The target is restriction endonuclease subunit S from Staphylococcus argenteus.

Target sequence: MNSLKNIADIRTGYAFKSSEYIYSSKLSVLRTLNISKTSCLIERNNLKFVSNDYINIPKYNKYSLEIFDTLLVTVGGSIGNIGIITESNLPSLQNQNMWRFRTLNSKINNPLIYNIIKM

Starting minibinder sequence: SGKEYFKRMLKALESVKHAKNKKEKLKRLDKAMEIYEELIEELGDTEEEKLLRELAEFYLVILKVWKETVENN

Modelled complex:
Amino acid sequence: MNSLKNIADIRTGYAFKSSEYIYSSKLSVLRTLNISKTSCLIERNNLKFVSNDYINIPKYNKYSLEIFDTLLVTVGGSIGNIGIITESNLPSLQNQNMWRFRTLNSKINNPLIYNIIKM
Amino acid sequence: SGKEYFKRMLKALESVKHAKNKKEKLKRLDKAMEIYEELIEELGDTEEEKLLRELAEFYLVILKVWKETVENN
Repeated sequence: MNSLKNIADIRTGYAFKSSEYIYSSKLSVLRTLNISKTSCLIERNNLKFVSNDYINIPKYNKYSLEIFDTLLVTVGGSIGNIGIITESNLPSLQNQNMWRFRTLNSKINNPLIYNIIKM
Repeated sequence: SGKEYFKRMLKALESVKHAKNKKEKLKRLDKAMEIYEELIEELGDTEEEKLLRELAEFYLVILKVWKETVENN
């Protein structure tokens, strides 16, 4: 149990209200339905967006996702489903009903890792 | 190459998602952990490989939590 905490930072997301969504922006909110049932990648269809200004507001910015963050669904019929954040999913904020696993060991924006995932 | 290692890591995870029932899903989770353990041993000491090893160890944590979640549901 303690060894798991030494490797990964695990956080819950924020309960965005439907009234916060706007038609389109650069900043998406990743929800449980965006996690593919068949691949470990995040599906880009049916995305929800919030104001780009949210990135400048500390209480929302702390839910920002990073490359290689992994989401695990904790509520509902898709409990245990996972999705891996890649460059194409950013910038984005973590919605509720999922855990986010982030590595504690190194910065994920290392150029070598970026080139590996750009398949 | 790093891309080949990463593709193997993703395919192991995706195999779990294609399982048809809980028993098969748990079996594939155990297999995925074995594949990741083998990858950790196979990776060398270049900077790219060191980062991939850290990533593989991180996903082993996720695989353990994933298995517990499946077992309990």

Every structure and outcome described here is computed, and none comes from an experiment.

The first step gives the binder methionine in place of both Phe6 and Glu48, and histidine in place of Leu55. With these swaps, predicted binding is weaker than for the starting design, which remains the running best. Met6 keeps the target's Ile116 but trades Ile117 and Met119 for Ile113. Met48 shifts from target Ile116 to Leu112, and His55 from Phe68 to Ile113. Polar histidine may suit this hydrophobic patch poorly, though any of the swaps could be responsible.

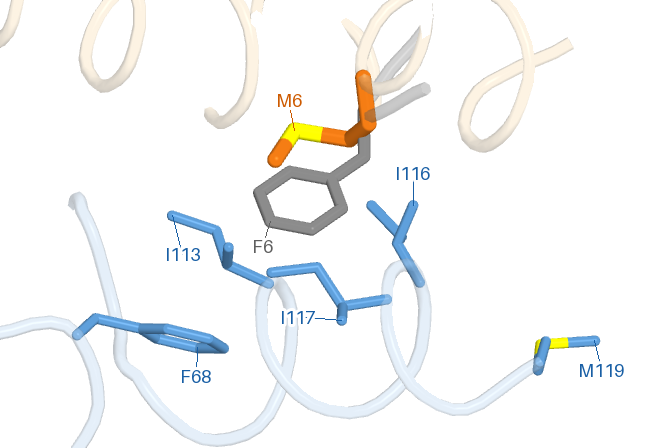
Methionine (orange, new) in place of binder Phe6 (gray, old), with target Phe68, Ile113, Ile116, Ile117 and Met119 in blue. These views use one predicted model apiece and draw its polar contacts as dashes; the discussion ignores those that don't recur across predictions.

With glutamine in place of Glu14 and valine in place of Leu55, the binder is predicted to grip the target worse. In the running best, Glu14 lies against target Ser39 and Cys40, and Leu55 against target Phe68. The variant cannot be placed reliably, so there are no new contacts to explain the loss.

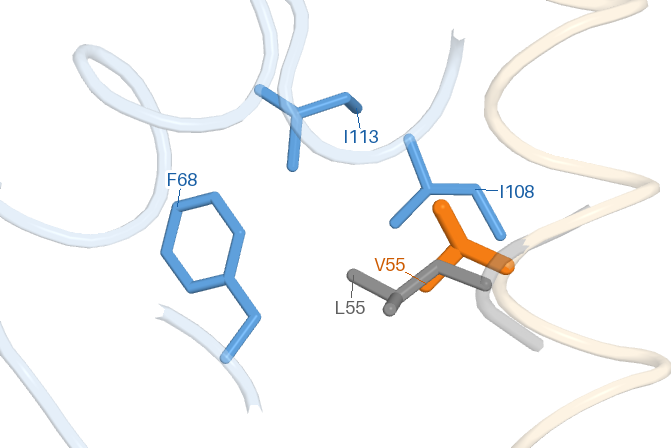
Valine in place of binder Leu55, near target Phe68, Ile108 and Ile113.

Following a step with tyrosine in place of Phe6 and valine in place of Leu55, the target is expected to be bound better than by the running best. Binder position 6 moves from target Ile116, Ile117 and Met119 to Pro111, Leu112 and Asn115, while position 55 exchanges Phe68 for Ile108. Tyrosine keeps the ring and adds a hydroxyl, which may suit a partly polar surface. Neither swap is tested alone, and both carry forward.

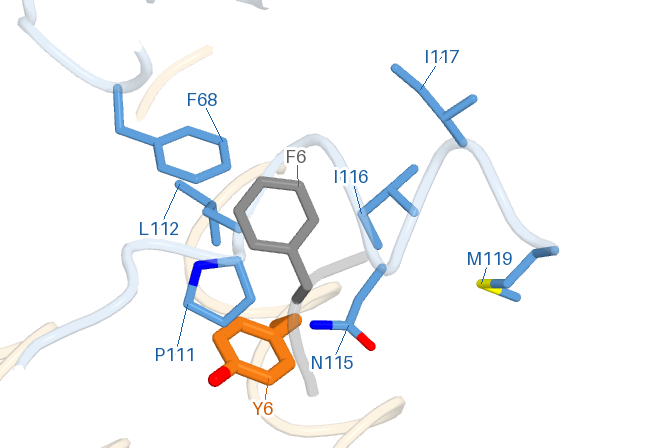
Tyrosine in place of binder Phe6, with target Pro111, Leu112, Asn115, Ile116, Ile117 and Met119.

Relative to the running best, arginine in place of His18 and valine in place of Thr69 make the modelled interaction stronger. His18 only grazes target Thr38, whereas the longer Arg18 hydrogen-bonds to its backbone. Val69 keeps target Ile79 and adds Thr74, offering a methyl where threonine has a hydroxyl. Binder Glu14 also gains a hydrogen bond to the backbone of target Cys40. Both the bonding and the packing may help, and the two swaps are kept.

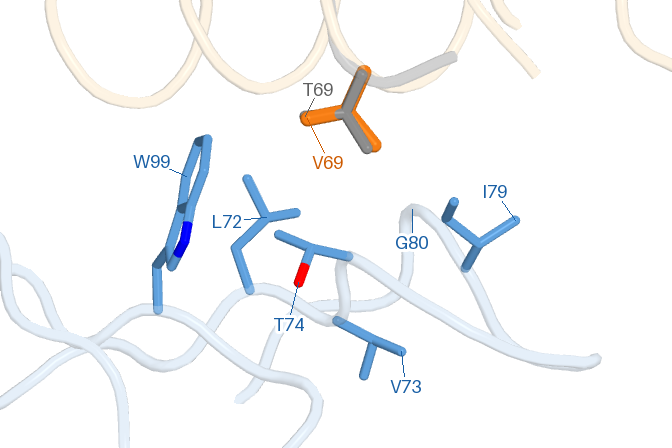
Valine in place of binder Thr69, among target Leu72, Thr74, Ile79 and Trp99.

With glutamine in place of Tyr6 and aspartate in place of Glu14, computed binding is far weaker than for the running best. Gln6 leaves target Pro111, Leu112 and Asn115 for Ile116 and Met119. Asp14 holds no lasting contact, giving up target Ser39 and the backbone bond to Cys40. Aspartate may be too short to reach that loop, and losing the ring at position 6 may add to the cost.

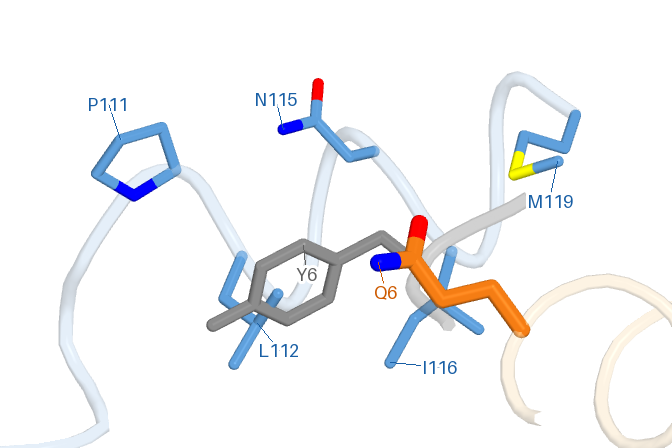
Glutamine in place of binder Tyr6, with target Pro111, Leu112, Asn115, Ile116 and Met119.

With arginine in place of Lys25, aspartate in place of Tyr59 and leucine in place of Val69, the binder's predicted grip is far worse, and no dependable complex emerges. In the running best, Tyr59 hydrogen-bonds to target Thr70 and Asn110 and rests against Ile84 and Leu112, roles that a short, charged aspartate is unlikely to fill. Leu69 might also crowd target Thr74 and Ile79, while Lys25 has only a glancing contact with Gly80 to lose.

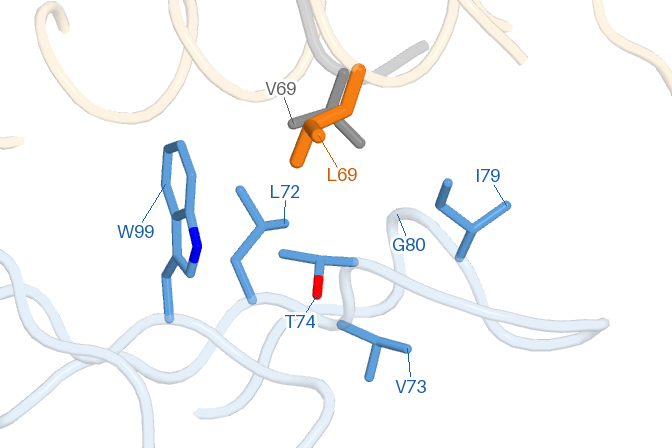
Leucine in place of binder Val69, among target Leu72, Thr74, Ile79 and Trp99.

After a step with arginine in place of Lys17, glutamate in place of Arg18 and lysine in place of Glu57, the target is expected to be bound far worse. The variant's position is uncertain, so only the old contacts offer clues. Lys17 hydrogen-bonds to target Asn81 and the backbones of Ser36, Ser39 and Ile82, an arrangement that arginine's broader tip may not fit. Glu18 probably cannot reproduce Arg18's bond to target Thr38, and Glu57 merely brushes target Ile7.

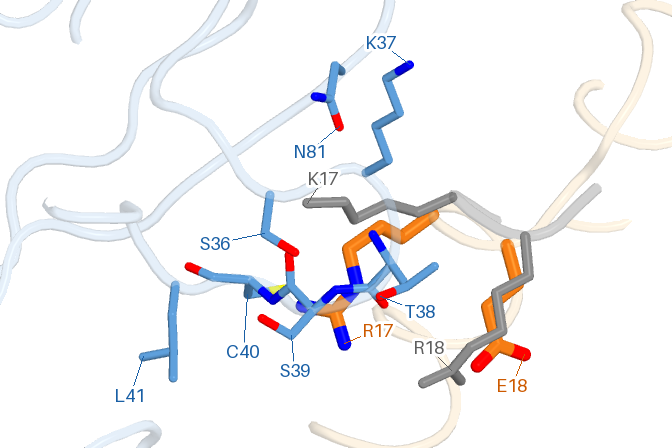
Arginine in place of binder Lys17 and glutamate in place of Arg18, overlaid on the earlier pose beside target Ser36, Thr38, Ser39 and Asn81.

Compared with the running best, leucine in place of Trp66 and valine in place of Asn73 make the predicted interaction much weaker. Leu66 still meets target Leu72 and Gly80, but loses Ile82 and the hydrogen bond to the Gly80 backbone, which its side chain cannot donate. Val73 touches target Ile79 as asparagine does. Losing the indole seems the likelier cause, although binder Glu14 also lets go of target Ser39 and its bond to Cys40.

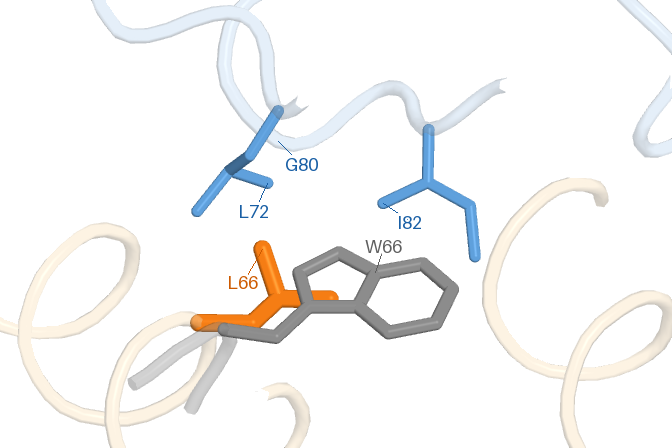
Leucine in place of binder Trp66, with target Leu72, Gly80 and Ile82.

With glutamate in place of Tyr6 and lysine in place of Glu54, modelled binding is far weaker than for the running best, and the bound arrangement is unresolved. Tyr6 lies on target Pro111, Leu112 and Asn115, whereas Glu54 scarcely reaches Asn105 and Ile108. Replacing a packed ring with a charge is a plausible cause, but the charge reversal at binder position 54 cannot be excluded.

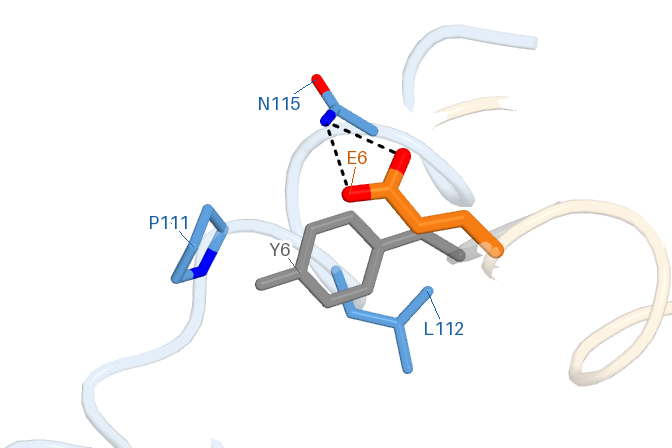
Glutamate in place of binder Tyr6, near target Pro111, Leu112 and Asn115.

With histidine in place of Leu13, tyrosine in place of Phe58 and threonine in place of Val69, the binder is computed to grip far worse. In the running best, Leu13 covers target Cys40 and Ile82, Phe58 sits among Ile7, Ala8, Phe101, Arg102 and Thr103, and Val69 meets Thr74 and Ile79. Each swap adds polarity to a packed side chain, which may be costly, but without a trustworthy structure their effects cannot be separated.

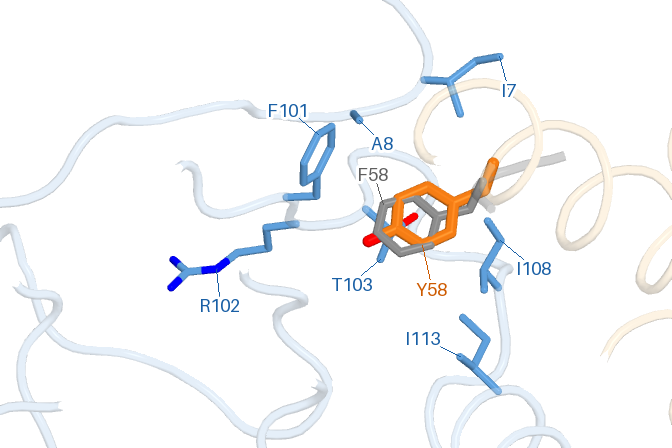
Tyrosine in place of binder Phe58, among target Ile7, Ala8, Phe101, Arg102 and Thr103.

Following a step with aspartate in place of Val61 and isoleucine in place of Trp66, the target is predicted to be bound worse than by the running best. Asp61 stays against target Leu4 and Ile7, which offer its charge no obvious partner. Ile66 retains target Leu72, Gly80 and Ile82 but lacks the backbone hydrogen bond to Gly80. Either change could matter, as could binder Phe58 slipping off target Phe101.

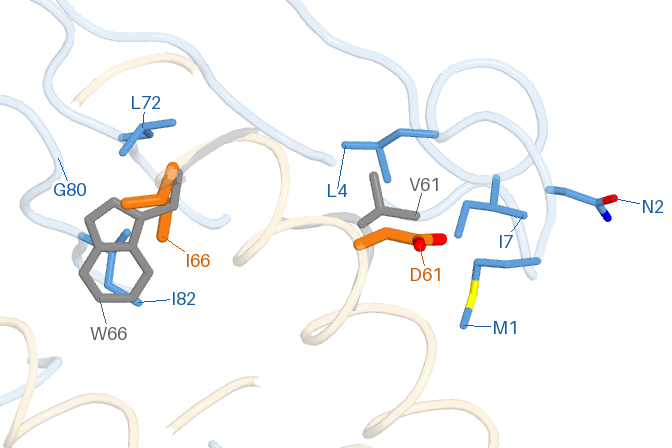
Aspartate in place of binder Val61 and isoleucine in place of Trp66, with target Leu4, Ile7, Leu72, Gly80 and Ile82.

Relative to the running best, tyrosine in place of Phe58 and glutamate in place of Trp66 make the computed interaction far weaker. No convincing placement is found. Glutamate would remove the indole's bond to target Gly80 and bring a charge beside Leu72 and Ile82, which could account for the drop. The effect of Tyr58 near target Phe101 cannot be read separately.

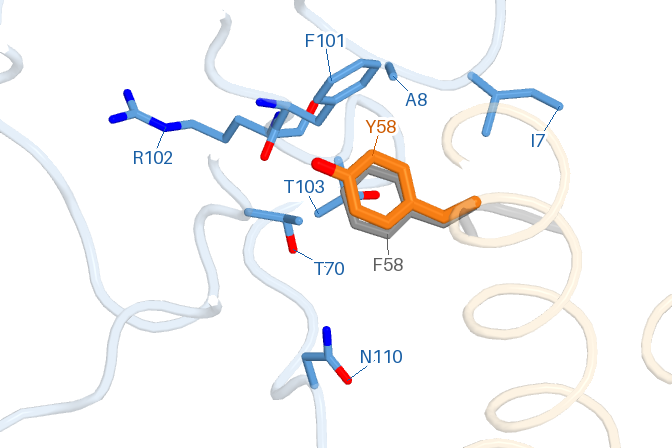
Tyrosine in place of binder Phe58, overlaid on the earlier pose with target Ile7, Thr70, Phe101 and Thr103.

With tyrosine in place of Leu13 and aspartate in place of Glu54, predicted binding is weaker than for the running best. Tyr13 keeps target Cys40 but loses Ile82, and binder Tyr59 loses its hydrogen bond to target Thr70. Asp54 turns marginal contacts into a hydrogen bond with target Asn105 and packing against Ile108. Those gains appear insufficient, perhaps because the bulky ring fits less well than leucine.

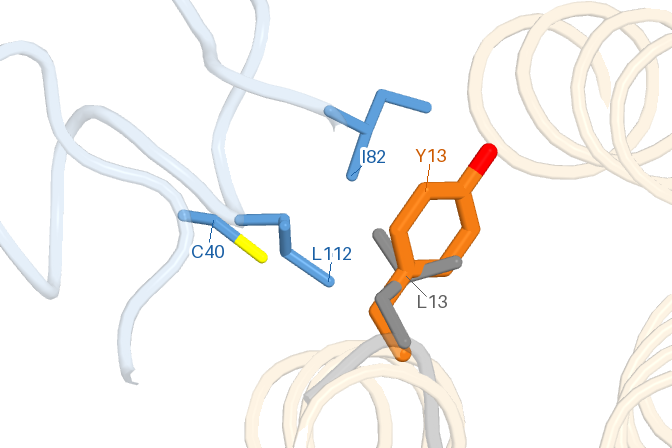
Tyrosine in place of binder Leu13, near target Cys40, Ile82 and Leu112.

With glutamate in place of Lys17, threonine in place of Ile62 and leucine in place of Val70, the binder is expected to grip far worse. Its placement is unreliable. Glutamate cannot donate hydrogen bonds as lysine does, so the links to target Ser36, Ser39, Asn81 and Ile82 probably suffer. Thr62 also puts a smaller, polar group where Ile62 meets target Thr70 and Phe101, while binder Val70 only skims target Gly80.

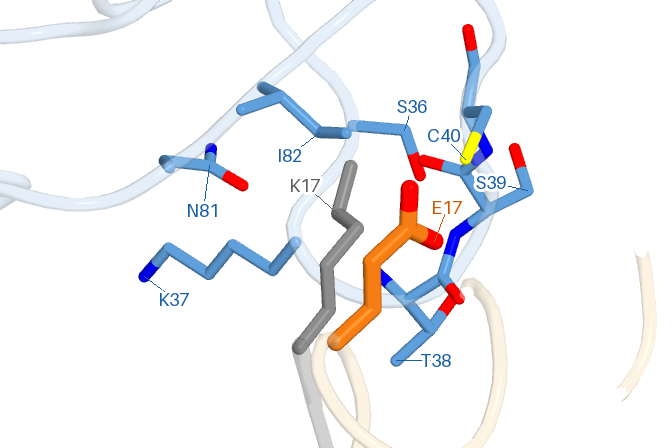
Glutamate in place of binder Lys17, overlaid on the earlier pose with target Ser36, Ser39, Asn81 and Ile82.

After a step with leucine in place of both Ile62 and Asn73, the target is predicted to be bound less well than by the running best. Leu62 keeps target Thr70 and Phe101, and Leu73 keeps Ile79, so the local contacts do not explain the result. Farther away, binder Tyr6 leaves target Pro111, Leu112 and Asn115 for Ile117.

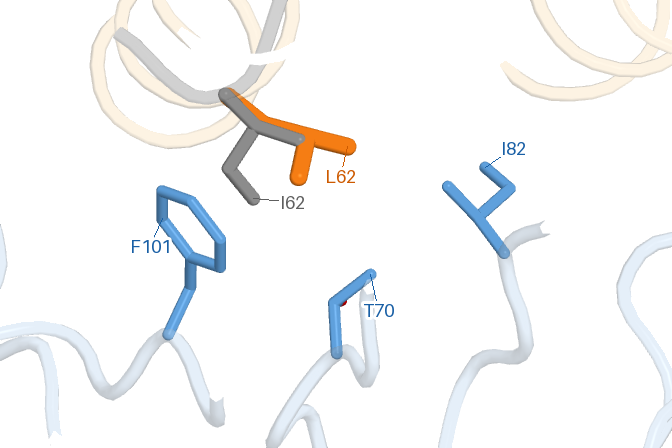
Leucine in place of binder Ile62, with target Thr70, Ile82 and Phe101.

Against the running best, tyrosine in place of Phe58, valine in place of Ile62 and leucine in place of Val65 make the modelled interaction stronger. Tyr58 keeps phenylalanine's contacts, adds target Phe68, and hydrogen-bonds to Thr70 and the Phe101 backbone. Val62 still meets target Thr70 and Phe101, Leu65 still meets Trp99 and Phe101, and binder Tyr6 moves onto target Ile116 and Ile117.

All three swaps carry forward. Tyrosine at 58 also appears in two much poorer variants, so its value seems to depend on context. The smaller Val62 may leave room for its hydroxyl, or the accompanying swaps may have caused those earlier losses.

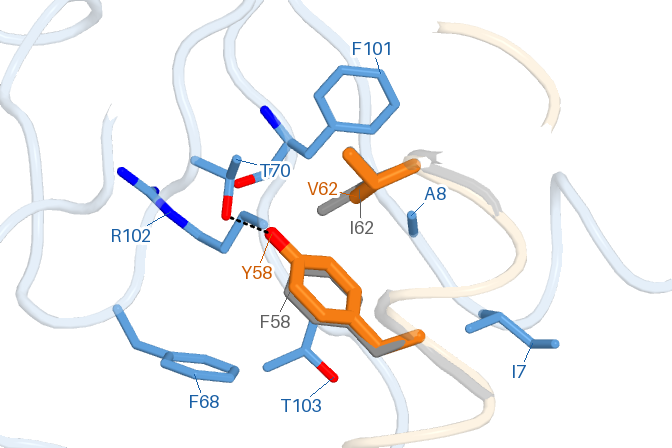
Tyrosine in place of binder Phe58 and valine in place of Ile62, with target Ile7, Phe68, Thr70 and Phe101.

With phenylalanine in place of Tyr6, arginine in place of Val62 and glutamine in place of Leu65, computed binding is far weaker than for the running best, with no credible bound structure. Arg62 would push a long, charged chain toward target Thr70 and Phe101, and Gln65 would set an amide against Trp99 and Phe101. These seem more disruptive than removing the hydroxyl from a ring that lies on target Phe68, Ile116 and Ile117.

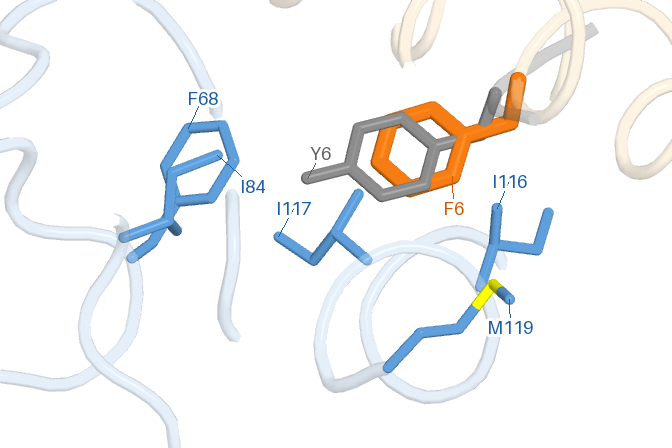
Phenylalanine in place of binder Tyr6, overlaid on the earlier pose with target Phe68, Ile116 and Ile117.

With arginine in place of Tyr6 and histidine in place of Glu54, the binder's predicted grip is far worse. Arg6 keeps target Ile116 but trades Phe68 and Ile117 for Leu112 and Asn115, while His54 keeps Asn105 and adds Ile108. Binder Lys3 loses target Ile116, and binder Leu13 loses Cys40 and Ile82. This suggests that the first helix sits less well, possibly for want of the aromatic ring.

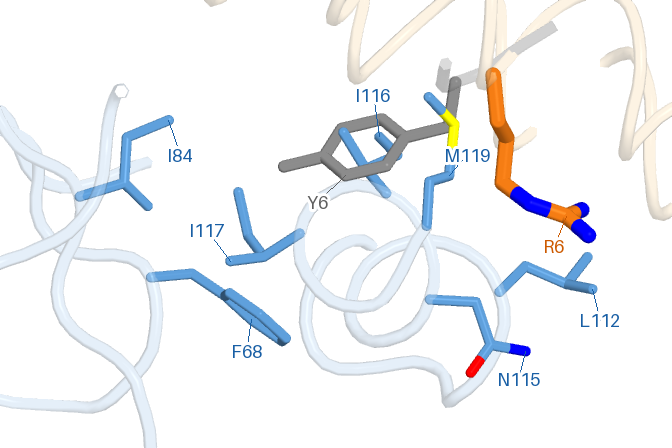
Arginine in place of binder Tyr6, with target Phe68, Leu112, Asn115, Ile116 and Ile117.

The best design overall comes from the sixteenth step and is predicted to bind far better than the start, with a confidently modelled interface. It carries Tyr6, Arg18, Val55, Tyr58, Val62, Leu65 and Val69.

Final sequence: SGKEYYKRMLKALESVKRAKNKKEKLKRLDKAMEIYEELIEELGDTEEEKLLREVAEYYLVVLKLWKEVVENN

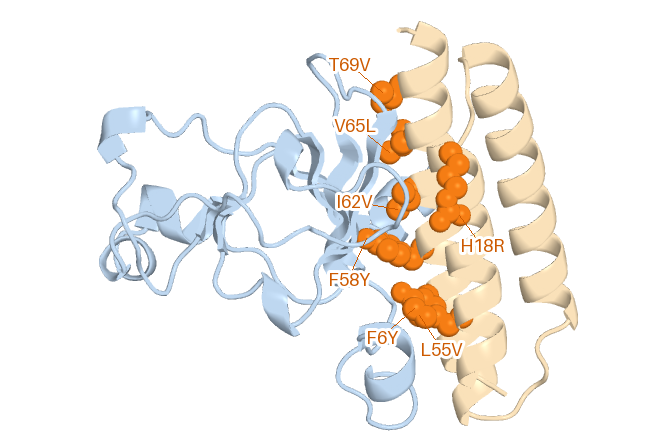
The whole final complex, with the target pale blue, the binder pale orange and the side chains that differ from the start as orange spheres.

For this target, the predictions favor a largely hydrophobic face on the binder's third helix, with aromatic residues that can also hydrogen-bond. Tyr58 bonds to target Thr70 and the Phe101 backbone, Trp66 bonds to the Gly80 backbone while covering Leu72 and Ile82, and Tyr59 lies on Phe68 and Ile84. Around them, the favored binder side chains are aliphatic: valine at 55, 61, 62 and 69, and leucine at 65.

On the binder's first helix, they favor tyrosine at 6 against target Phe68, Ile116 and Ile117, and leucine at 13 against Cys40 and Ile82. The target loop from Ser36 to Cys40 appears to want long polar side chains that reach its backbone, supplied by Glu14, Lys17 and Arg18.

The predictions disfavor variants that put a charge at binder position 6, 59, 61, 62 or 66, or that replace Leu13, Glu14, Lys17 or Trp66. Every step combines swaps, so these preferences are inferences, and Tyr58, Val62 and Leu65 are best kept together as a set.